A tyrosine on one of the target's helices stands out at this site: side chains from the starting minibinder's first and second helices gather around it. Nearby, a binder strand pairs with a target strand. The target is a eukaryotic autophagy-related protein. All structures and binding effects here are computed predictions, with no experimental measurement behind them.

Target sequence: MAKSSFKMEHPLERRQAEAARIREKYPDRIPVIVERAEKSDVPEIDKKKYLVPADLTVGQFVYVVRKRIKLSPEKAIFIFVKNMLPPTAAIMSGVYEEYKDEDGFLYMSYSGENTFGMMI

Starting binder: SEEEEEEEEEEEGGETKEELYRRIARALRKLFEEDPDDVKALEEDPQYIELHFKNMSRRQLRRLIRLFAQIRFWDDDDEDQ

Predicted complex (target, then binder):
């Protein structure tokens, strides 16, 4: 199982219904779940669910996430999708279509390290 | 051409990039208004606003402002607003 606390807290049927409702109400927006990667030294985000416009770039979204977690300007943050680092210029709708979960959300993890999950 | 001149005049006579950076900060601020530290975090990051967006034209910055204004976030206890 992925280490998503959102997936652990909510059954698939509920997650699917929520994503479908959001997509019906906002068909040009992307529903995103943002969670901290395990054992990262960056602050935990207080709100996990995001709805973003389709044309937003990954880099622009990373900027929003930095501000939500109040990360110090000197600290780096990396956002991963399925353990891969998407290009900052990638468009959120393209990332969504390629990597969306079966429940209809796009799952993104953030870390202060360019290595997803500490392996050792 | 008049249409090209309007775009140049818009760049000349419209909002400055500094004003547009402040509007970007305000759009982001609305996302964080529930947290009293959000204003301070935006104020502590003026270099990031400028550095991340300084190569954008004023037209592109206006589009970014609209994009940021469309971002929503919520929790299980929140309704989608």
């Amino acid at each position: 199982m992925a280490k998503s606390s959102f997936k652990m807290e909510h059954p698939l049927e509920r997650r699917q219904a929520e994503a479908a409702r959001i997509r019906e109400k906002y068909p040009d927006r992307i529903p995103v779940i943002v969670e901290r990667a395990e054992k990262s030294d960056v602050p935990e985000i207080d709100k996990k669910k995001y709805l973003v416009p389709a044309d937003l770039t990954v880099g622009q979204f990373v900027y929003v996430v930095r501000k939500r977690i109040k990360l110090s300007p000197e600290k780096a943050i990396f956002i991963f999708v399925k353990n891969m680092l998407p290009p900052t210029a990638a468009i959120m709708s393209g990332v969504y279509e390629e990597y969306k979960d079966e429940d209809g959300f796009l799952y993104m993890s953030y870390s202060g390290e360019n290595t997803f999950g500490m392996m050792i | 051409s008049e249409e090209e001149e309007e775009e140049e005049e818009e760049e000349e006579g419209g909002e400055t990039k500094e004003e547009l950076y402040r509007r970007i900060a305000r759009a982001l601020r609305k996302l964080f208004e529930e947290d009293p530290d959000d204003v301070k975090a935006l104020e502590e990051d003026p270099q990031y606003i400028e550095l991340h967006f300084k190569n954008m034209s004023r037209r592109q910055l206006r589009r970014l402002i609209r994009l940021f204004a469309q971002i929503r976030f919520w929790d299980d206890d929140d309704e989608d607003q």

That tyrosine is the target's Y63. Swaps are always in the binder, and each mutant is compared with its parent, the best design so far.

## Positions 72 and 80

Q: Binder R72 pairs its backbone with target L51, while D80 has no lasting contact. What follows from R to L at position 72 and D to N at position 80?

A: Predicted binding is about the same, so the parent stays. L72 keeps the pairing and rests against target Y26 and L51. A backbone bond probably has no particular need for arginine.

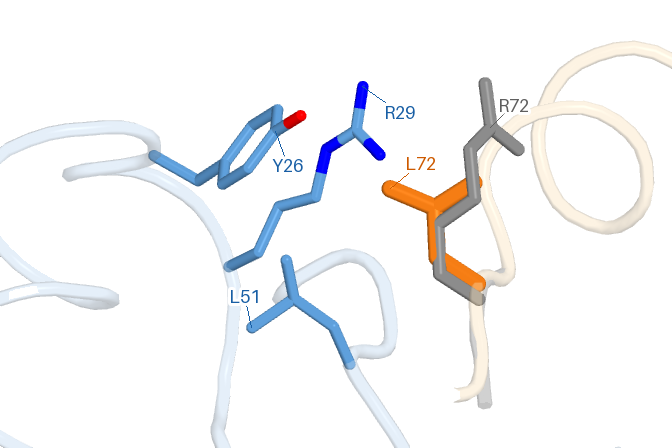
R to L at position 72 near target Y26, R29 and L51, with the old side chain gray, the new one orange and target residues blue. Dashes in these pictures mark polar contacts in a single prediction; the description keeps to bonds found in a majority of the models.

## Positions 32, 45, 48 and 64

Q: Binder F32 touches target K67 and R68, D45 forms a salt bridge with target K67, Y48 meets target P73, and L64 meets target Q60. How do F to L at position 32, D to N at 45, Y to W at 48 and L to I at 64 fare?

A: The mutant is expected to be a weaker binder. L32 keeps its partners and W48 lies against target K67, but N45 loses the bridge and I64 hardly reaches target Q60. Either loss may contribute.

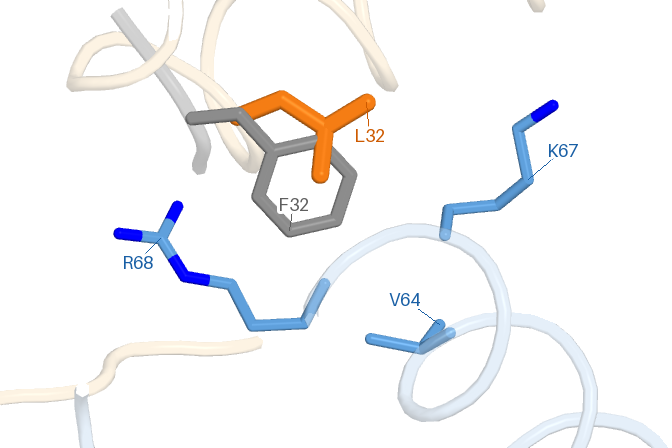
F to L at position 32, beside target V64, K67 and R68.

## Positions 32, 42, 67 and 75

Q: What about F to V at position 32, L to M at 42, L to F at 67 and D to S at 75? Binder F32 contacts target K67 and R68, L42 grazes target K67, L67 covers target P53, D55 and L56, and D75 touches target K47.

A: Predicted binding is much weaker. The binder cannot be placed reliably, so there are no contacts to explain the drop.

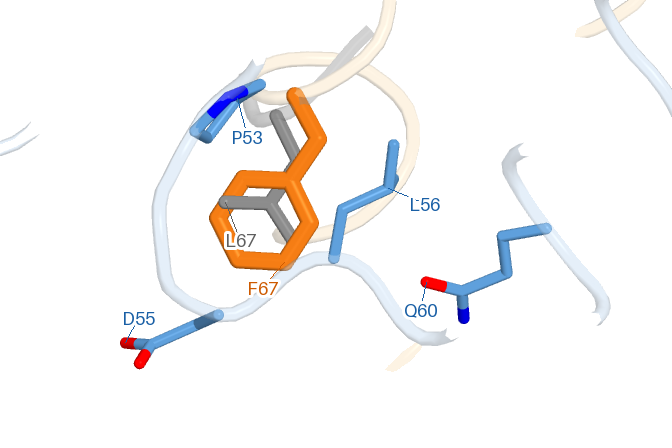
L to F at position 67, with target P53, D55, L56 and Q60.

## Positions 35 and 78

Q: Binder loop residues D35 and D78 form salt bridges with target K70 and K47, respectively. What do D to P at position 35 and D to S at 78 do?

A: They leave predicted binding essentially unchanged. Both bridges go, while binder P36 settles against target K70 and V39 against target K67. The new packing may compensate, or these loop bridges may be worth little.

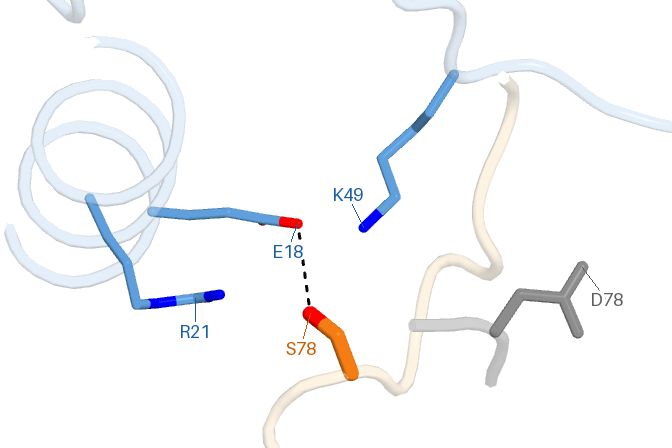
D to S at position 78 near target E18, R21 and K49, with the old binder laid onto the new pose.

## Positions 53 and 70

Q: Binder F53 leans on target Y63, and Q70 hydrogen-bonds to target R29 and touches target P53. What happens with F to K at position 53 and Q to F at 70?

A: The pair is predicted to weaken binding greatly, and no trustworthy arrangement emerges. Replacing a ring with a charge beside target Y63 could be costly, but neither swap is tested alone.

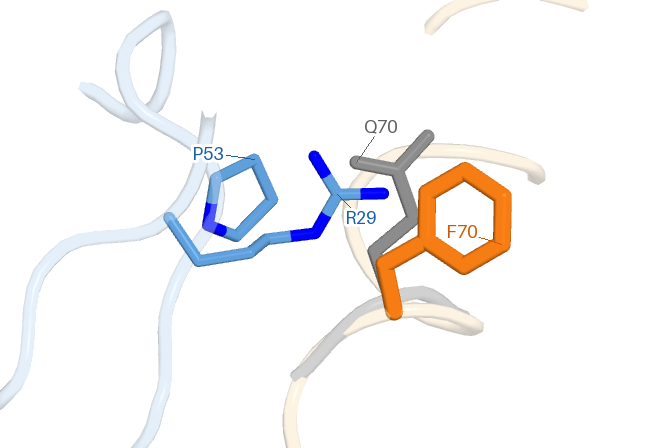
Q to F at position 70, next to target R29 and P53.

## Positions 32 and 76

Q: Binder F32 lies against target K67 and R68. D76 bonds to target H10 and K49 but sits near the target's acidic E9. How do F to Q at position 32 and D to Y at 76 compare with the parent?

A: Little change in binding is predicted, and the parent remains. Q32 hydrogen-bonds to the backbone of target K67, and Y76 contacts target F6, K48 and K49. Gains and losses plausibly balance.

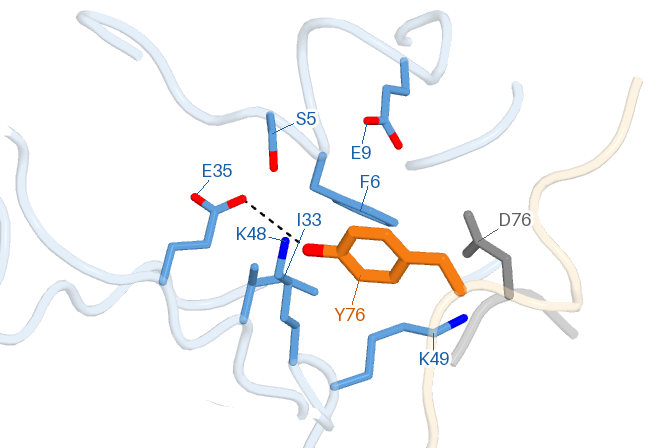
D to Y at position 76, with target residues including F6, E9, K48 and K49.

## Positions 73 and 74

Q: On the binder strand, F73 touches target K47, Y50 and R68. W74 nestles against target I22, K49, Y50 and L51 and hydrogen-bonds to target E18. What comes of F to I at position 73 and W to E at 74?

A: This mutant is expected to be a stronger binder and becomes the parent. I73 still touches target K47 and Y50. E74 keeps the backbone bond to target K49 and forms a salt bridge with target R21, though it sits near the like-charged E18. Isoleucine's preference for strands may help, but the credit cannot be divided.

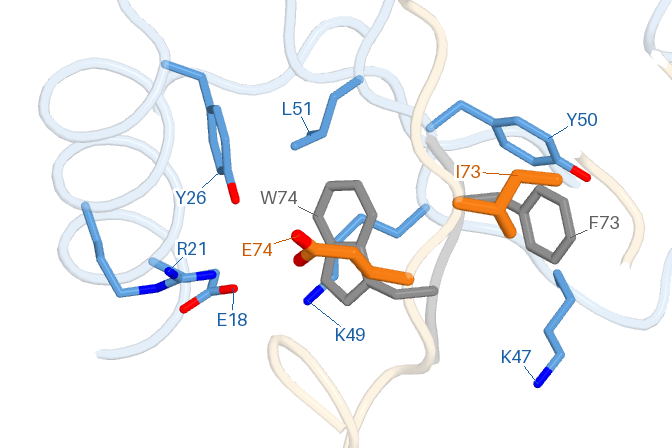
F to I at position 73 and W to E at 74, near target E18, R21, K47, K49, Y50 and L51.

## Positions 48 and 74

Q: Binder Y48 now touches target Y63, K67 and P73 and hydrogen-bonds to target R66, while E74 pairs with target R21. Where do Y to E at position 48 and E to W at 74 lead?

A: Predicted binding stays level, and neither swap is kept. W74 regains its old contacts and E48 bridges to target K67, but binder L28 and I49 lose contact with target Y63. A gain on the strand might offset a loss on the helices.

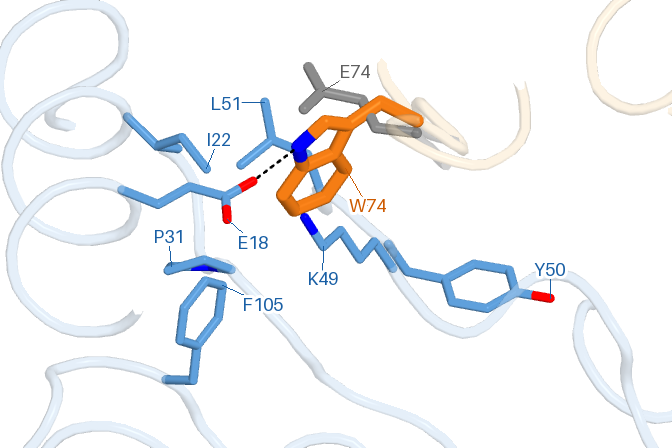
E to W at position 74, among target E18, I22, K49, L51 and F105.

## Positions 49 and 73

Q: Binder I49 contacts target Y63, and I73 contacts target K47 and Y50. What is the effect of I to Y at position 49 and I to W at 73?

A: Predicted binding is weaker. W73 keeps the same partners, but Y49 makes no stable contact, and hydrogen bonds to target R66 and Y26 disappear elsewhere. The larger rings may disturb the fit of their neighbors.

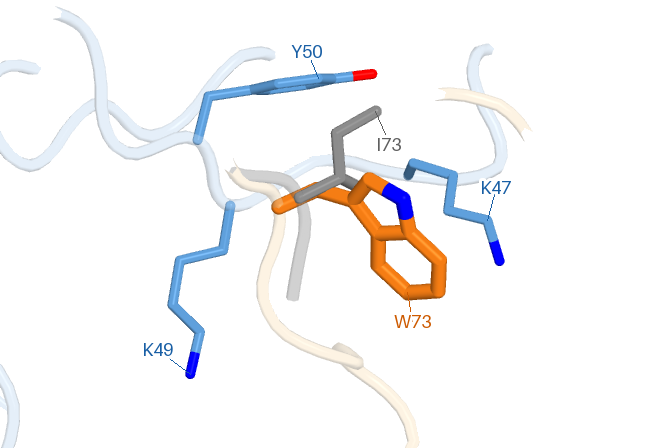
I to W at position 73, beside target K47, K49 and Y50.

## Positions 64 and 72

Q: Binder L64 touches target Q60, and R72 lies against and hydrogen-bonds to target Y26 and L51. How do L to Y at position 64 and R to G at 72 turn out?

A: The result is expected to be a far weaker binder, with no dependable placement. Flexible glycine could loosen the strand where leucine is tolerated, or tyrosine could crowd target Q60.

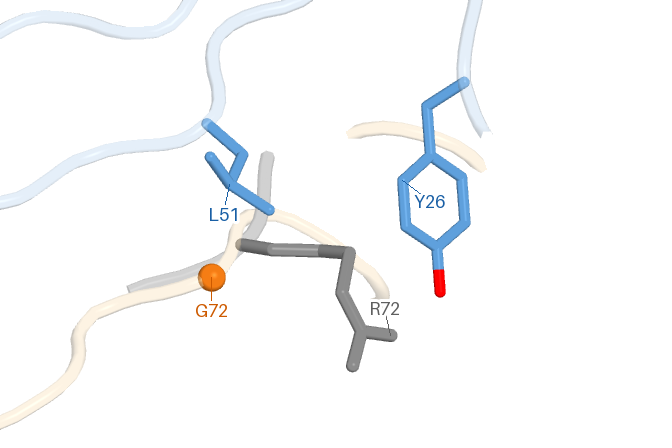
R to G at position 72, with target Y26 and L51.

## Positions 68 and 79

Q: Binder F68 sits against target L56, Q60, Y63 and V64. In the tail, E79 bridges to target K49 and touches target E18 and R21. What do F to Y at position 68 and E to P at 79 bring?

A: They are predicted to strengthen binding, and both pass into the parent. Y68 keeps most of the packing and adds a hydrogen bond to the backbone of target Q60. P79 has no lasting contact. The new bond, relief of repulsion from target E18, or both may be responsible.

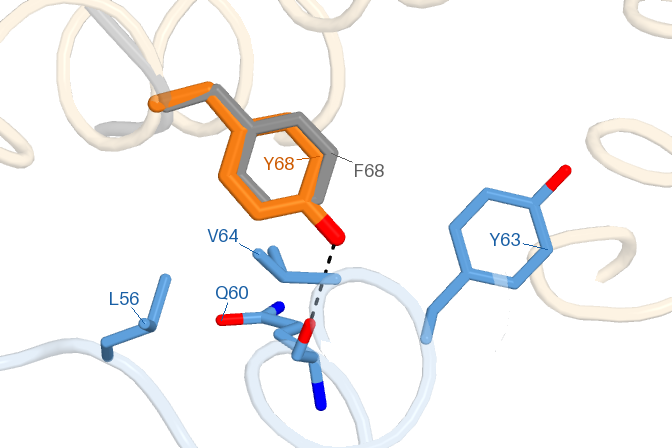
F to Y at position 68, among target L56, Q60, Y63 and V64.

## Positions 32 and 70

Q: Binder F32 covers target V64, K67 and R68, and Q70 meets target R29 and P53. Do F to M at position 32 and Q to R at 70 change anything?

A: Binding is predicted to be similar, so the parent stands. M32 covers the same patch. R70 gains a salt bridge with target D28 but lies near the target's positive R29, and these effects may cancel.

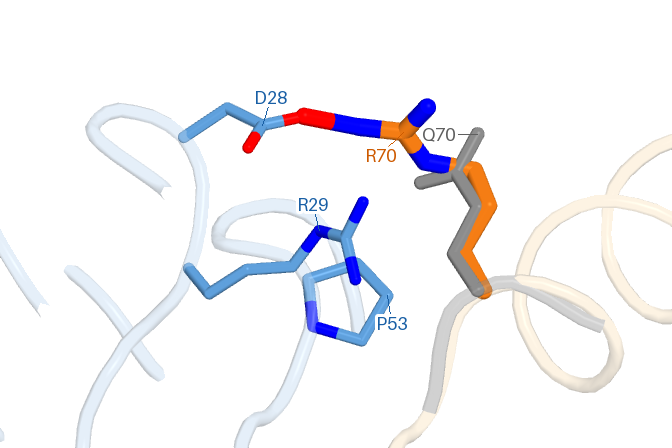
Q to R at position 70, near target D28, R29 and P53.

## Positions 63 and 81

Q: Binder R63 forms a salt bridge with target D55, while terminal Q81 has no regular partner. What about R to H at position 63 and Q to D at 81?

A: Predicted binding hardly moves, and the swaps are set aside. H63 only brushes target D55, and D81 finds no partner either. The bridge appears dispensable.

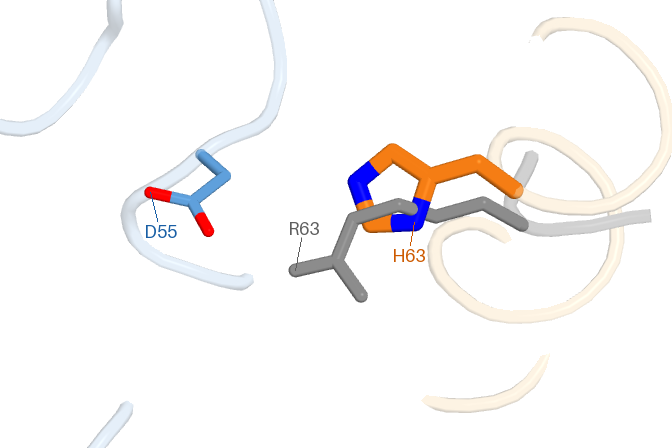
R to H at position 63, beside target D55.

## Positions 34 and 76

Q: Binder E34 forms a salt bridge with target K70, and D76 touches target F6 and hydrogen-bonds to target H10. How does the design respond to E to V at position 34 and D to G at 76?

A: These swaps are predicted to weaken binding. V34 loses the bridge, and G76 offers only a backbone bond to target K49. Lost charge pairing or a floppier tail could explain it.

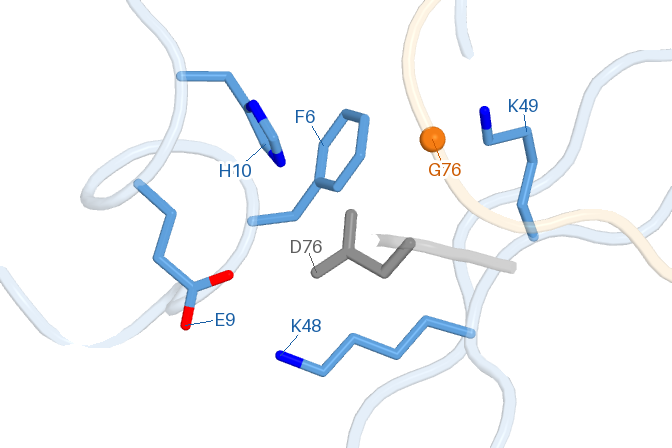
D to G at position 76, with target F6, E9, H10, K48 and K49.

## Positions 71 and 74

Q: Binder I71 touches target V52, and E74 rests on target K49 and pairs with its backbone. What results from I to M at position 71 and E to W at 74?

A: The mutant is expected to bind about as well as the parent, which stays. M71 reaches target V52, P53, F61 and V64, and W74 recovers its packing and its bond to target E18. The contacts do not explain why this broader coverage brings no gain.

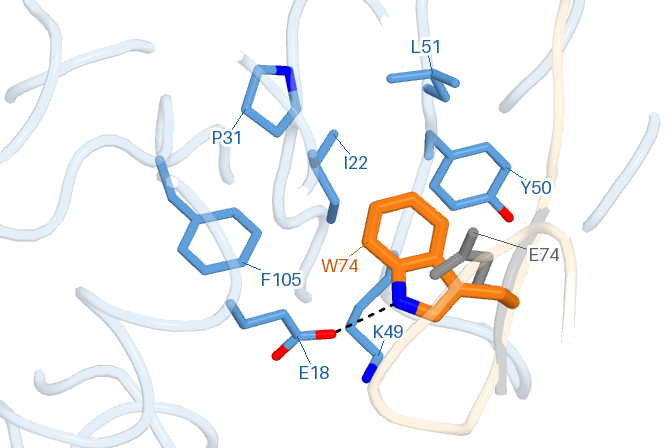
E to W at position 74, near target E18, I22, K49, Y50 and L51.

## Positions 49, 63, 71 and 74

Q: Binder I49 touches target Y63, R63 bridges to target D55, I71 meets target V52, and E74 pairs with target K49. What if I to A at position 49 and R to K at 63 accompany I to M at 71 and E to W at 74?

A: Predicted binding is stronger, and all four swaps carry forward. M71 and W74 pack as in the previous mutant, with W74 also reaching target F105. The backbone of A49 hydrogen-bonds to target Y63, while K63 scarcely touches target D55.

Only positions 49 and 63 distinguish these two mutants, so one or both matter in this setting. Alanine may let the binder helix settle closer to target Y63.

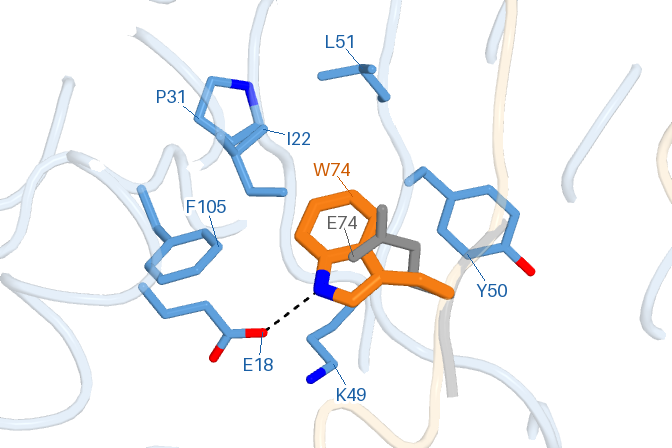
E to W at position 74, with target I22, P31, K49, L51 and F105.

## Positions 56, 64, 68 and 70

Q: Binder M56 grazes target Q60, L64 rests on it, and Y68 bonds to its backbone while touching target L56, Y63 and V64. Binder Q70 meets target R29 and P53. What follows from M to F at position 56, L to K at 64, Y to M at 68 and Q to N at 70?

A: The set is predicted to weaken binding sharply and is dropped. The binder's placement is too uncertain for contacts to be read. Methionine lacks tyrosine's ring and hydroxyl, which may matter, but any of the swaps could contribute.

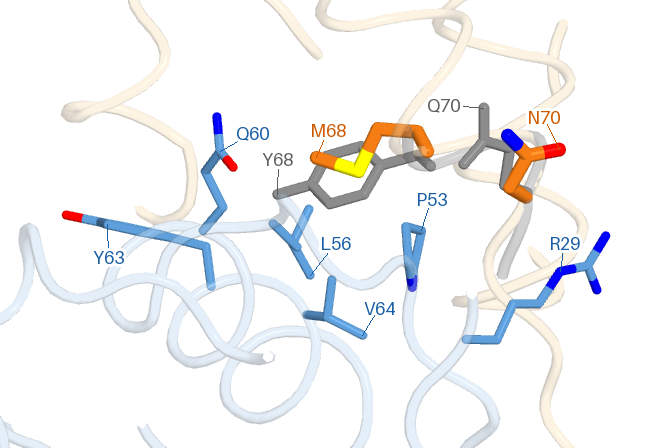
Y to M at position 68 and Q to N at 70, near target R29, P53, L56, Q60, Y63 and V64.

## What this target wants

The best design overall is: SEEEEEEEEEEEGGETKEELYRRIARALRKLFEEDPDDVKALEEDPQYAELHFKNMSRRQLRKLIRLYAQMRIWDDDDPDQ

It carries A49, K63, Y68, M71, I73 and P79, with W74 restored, and is expected to be a much stronger binder than the starting design.

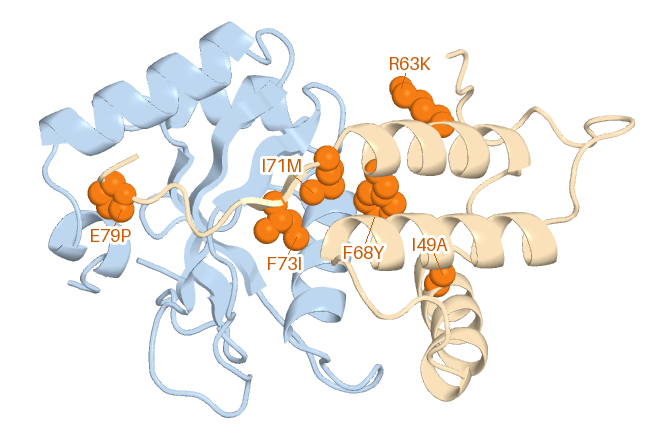
The final complex, with the target pale blue, the binder pale orange and side chains that differ from the start as orange spheres.

The predictions favor a binder strand whose backbone at positions 72 and 74 pairs with target L51 and K49. Arginine or leucine serves at 72, and isoleucine suits 73. At 74, tryptophan reaches target I22 and F105, although glutamate is a workable alternative. Just before the strand, M71 spans a hydrophobic patch, without clear evidence of a benefit on its own.

Around target Q60, Y63 and V64, the predictions favor hydrophobic and aromatic side chains: binder L28, Y48, F53, L64 and Y68, whose hydroxyl can bond to the target backbone. Binder L67 covers the neighboring patch, and a small residue fits at 49. Acidic residues at 34 and 45 complement target K70 and K67, whereas the salt bridges from binder positions 35, 63 and 78 seem optional.

The predictions disfavor mutants that replace L64, put glycine at 72 or 76, place lysine at 53, or introduce large rings at 49, 67, 70 or 73. Each of these swaps comes with others, so the warnings apply most firmly to the combinations tried.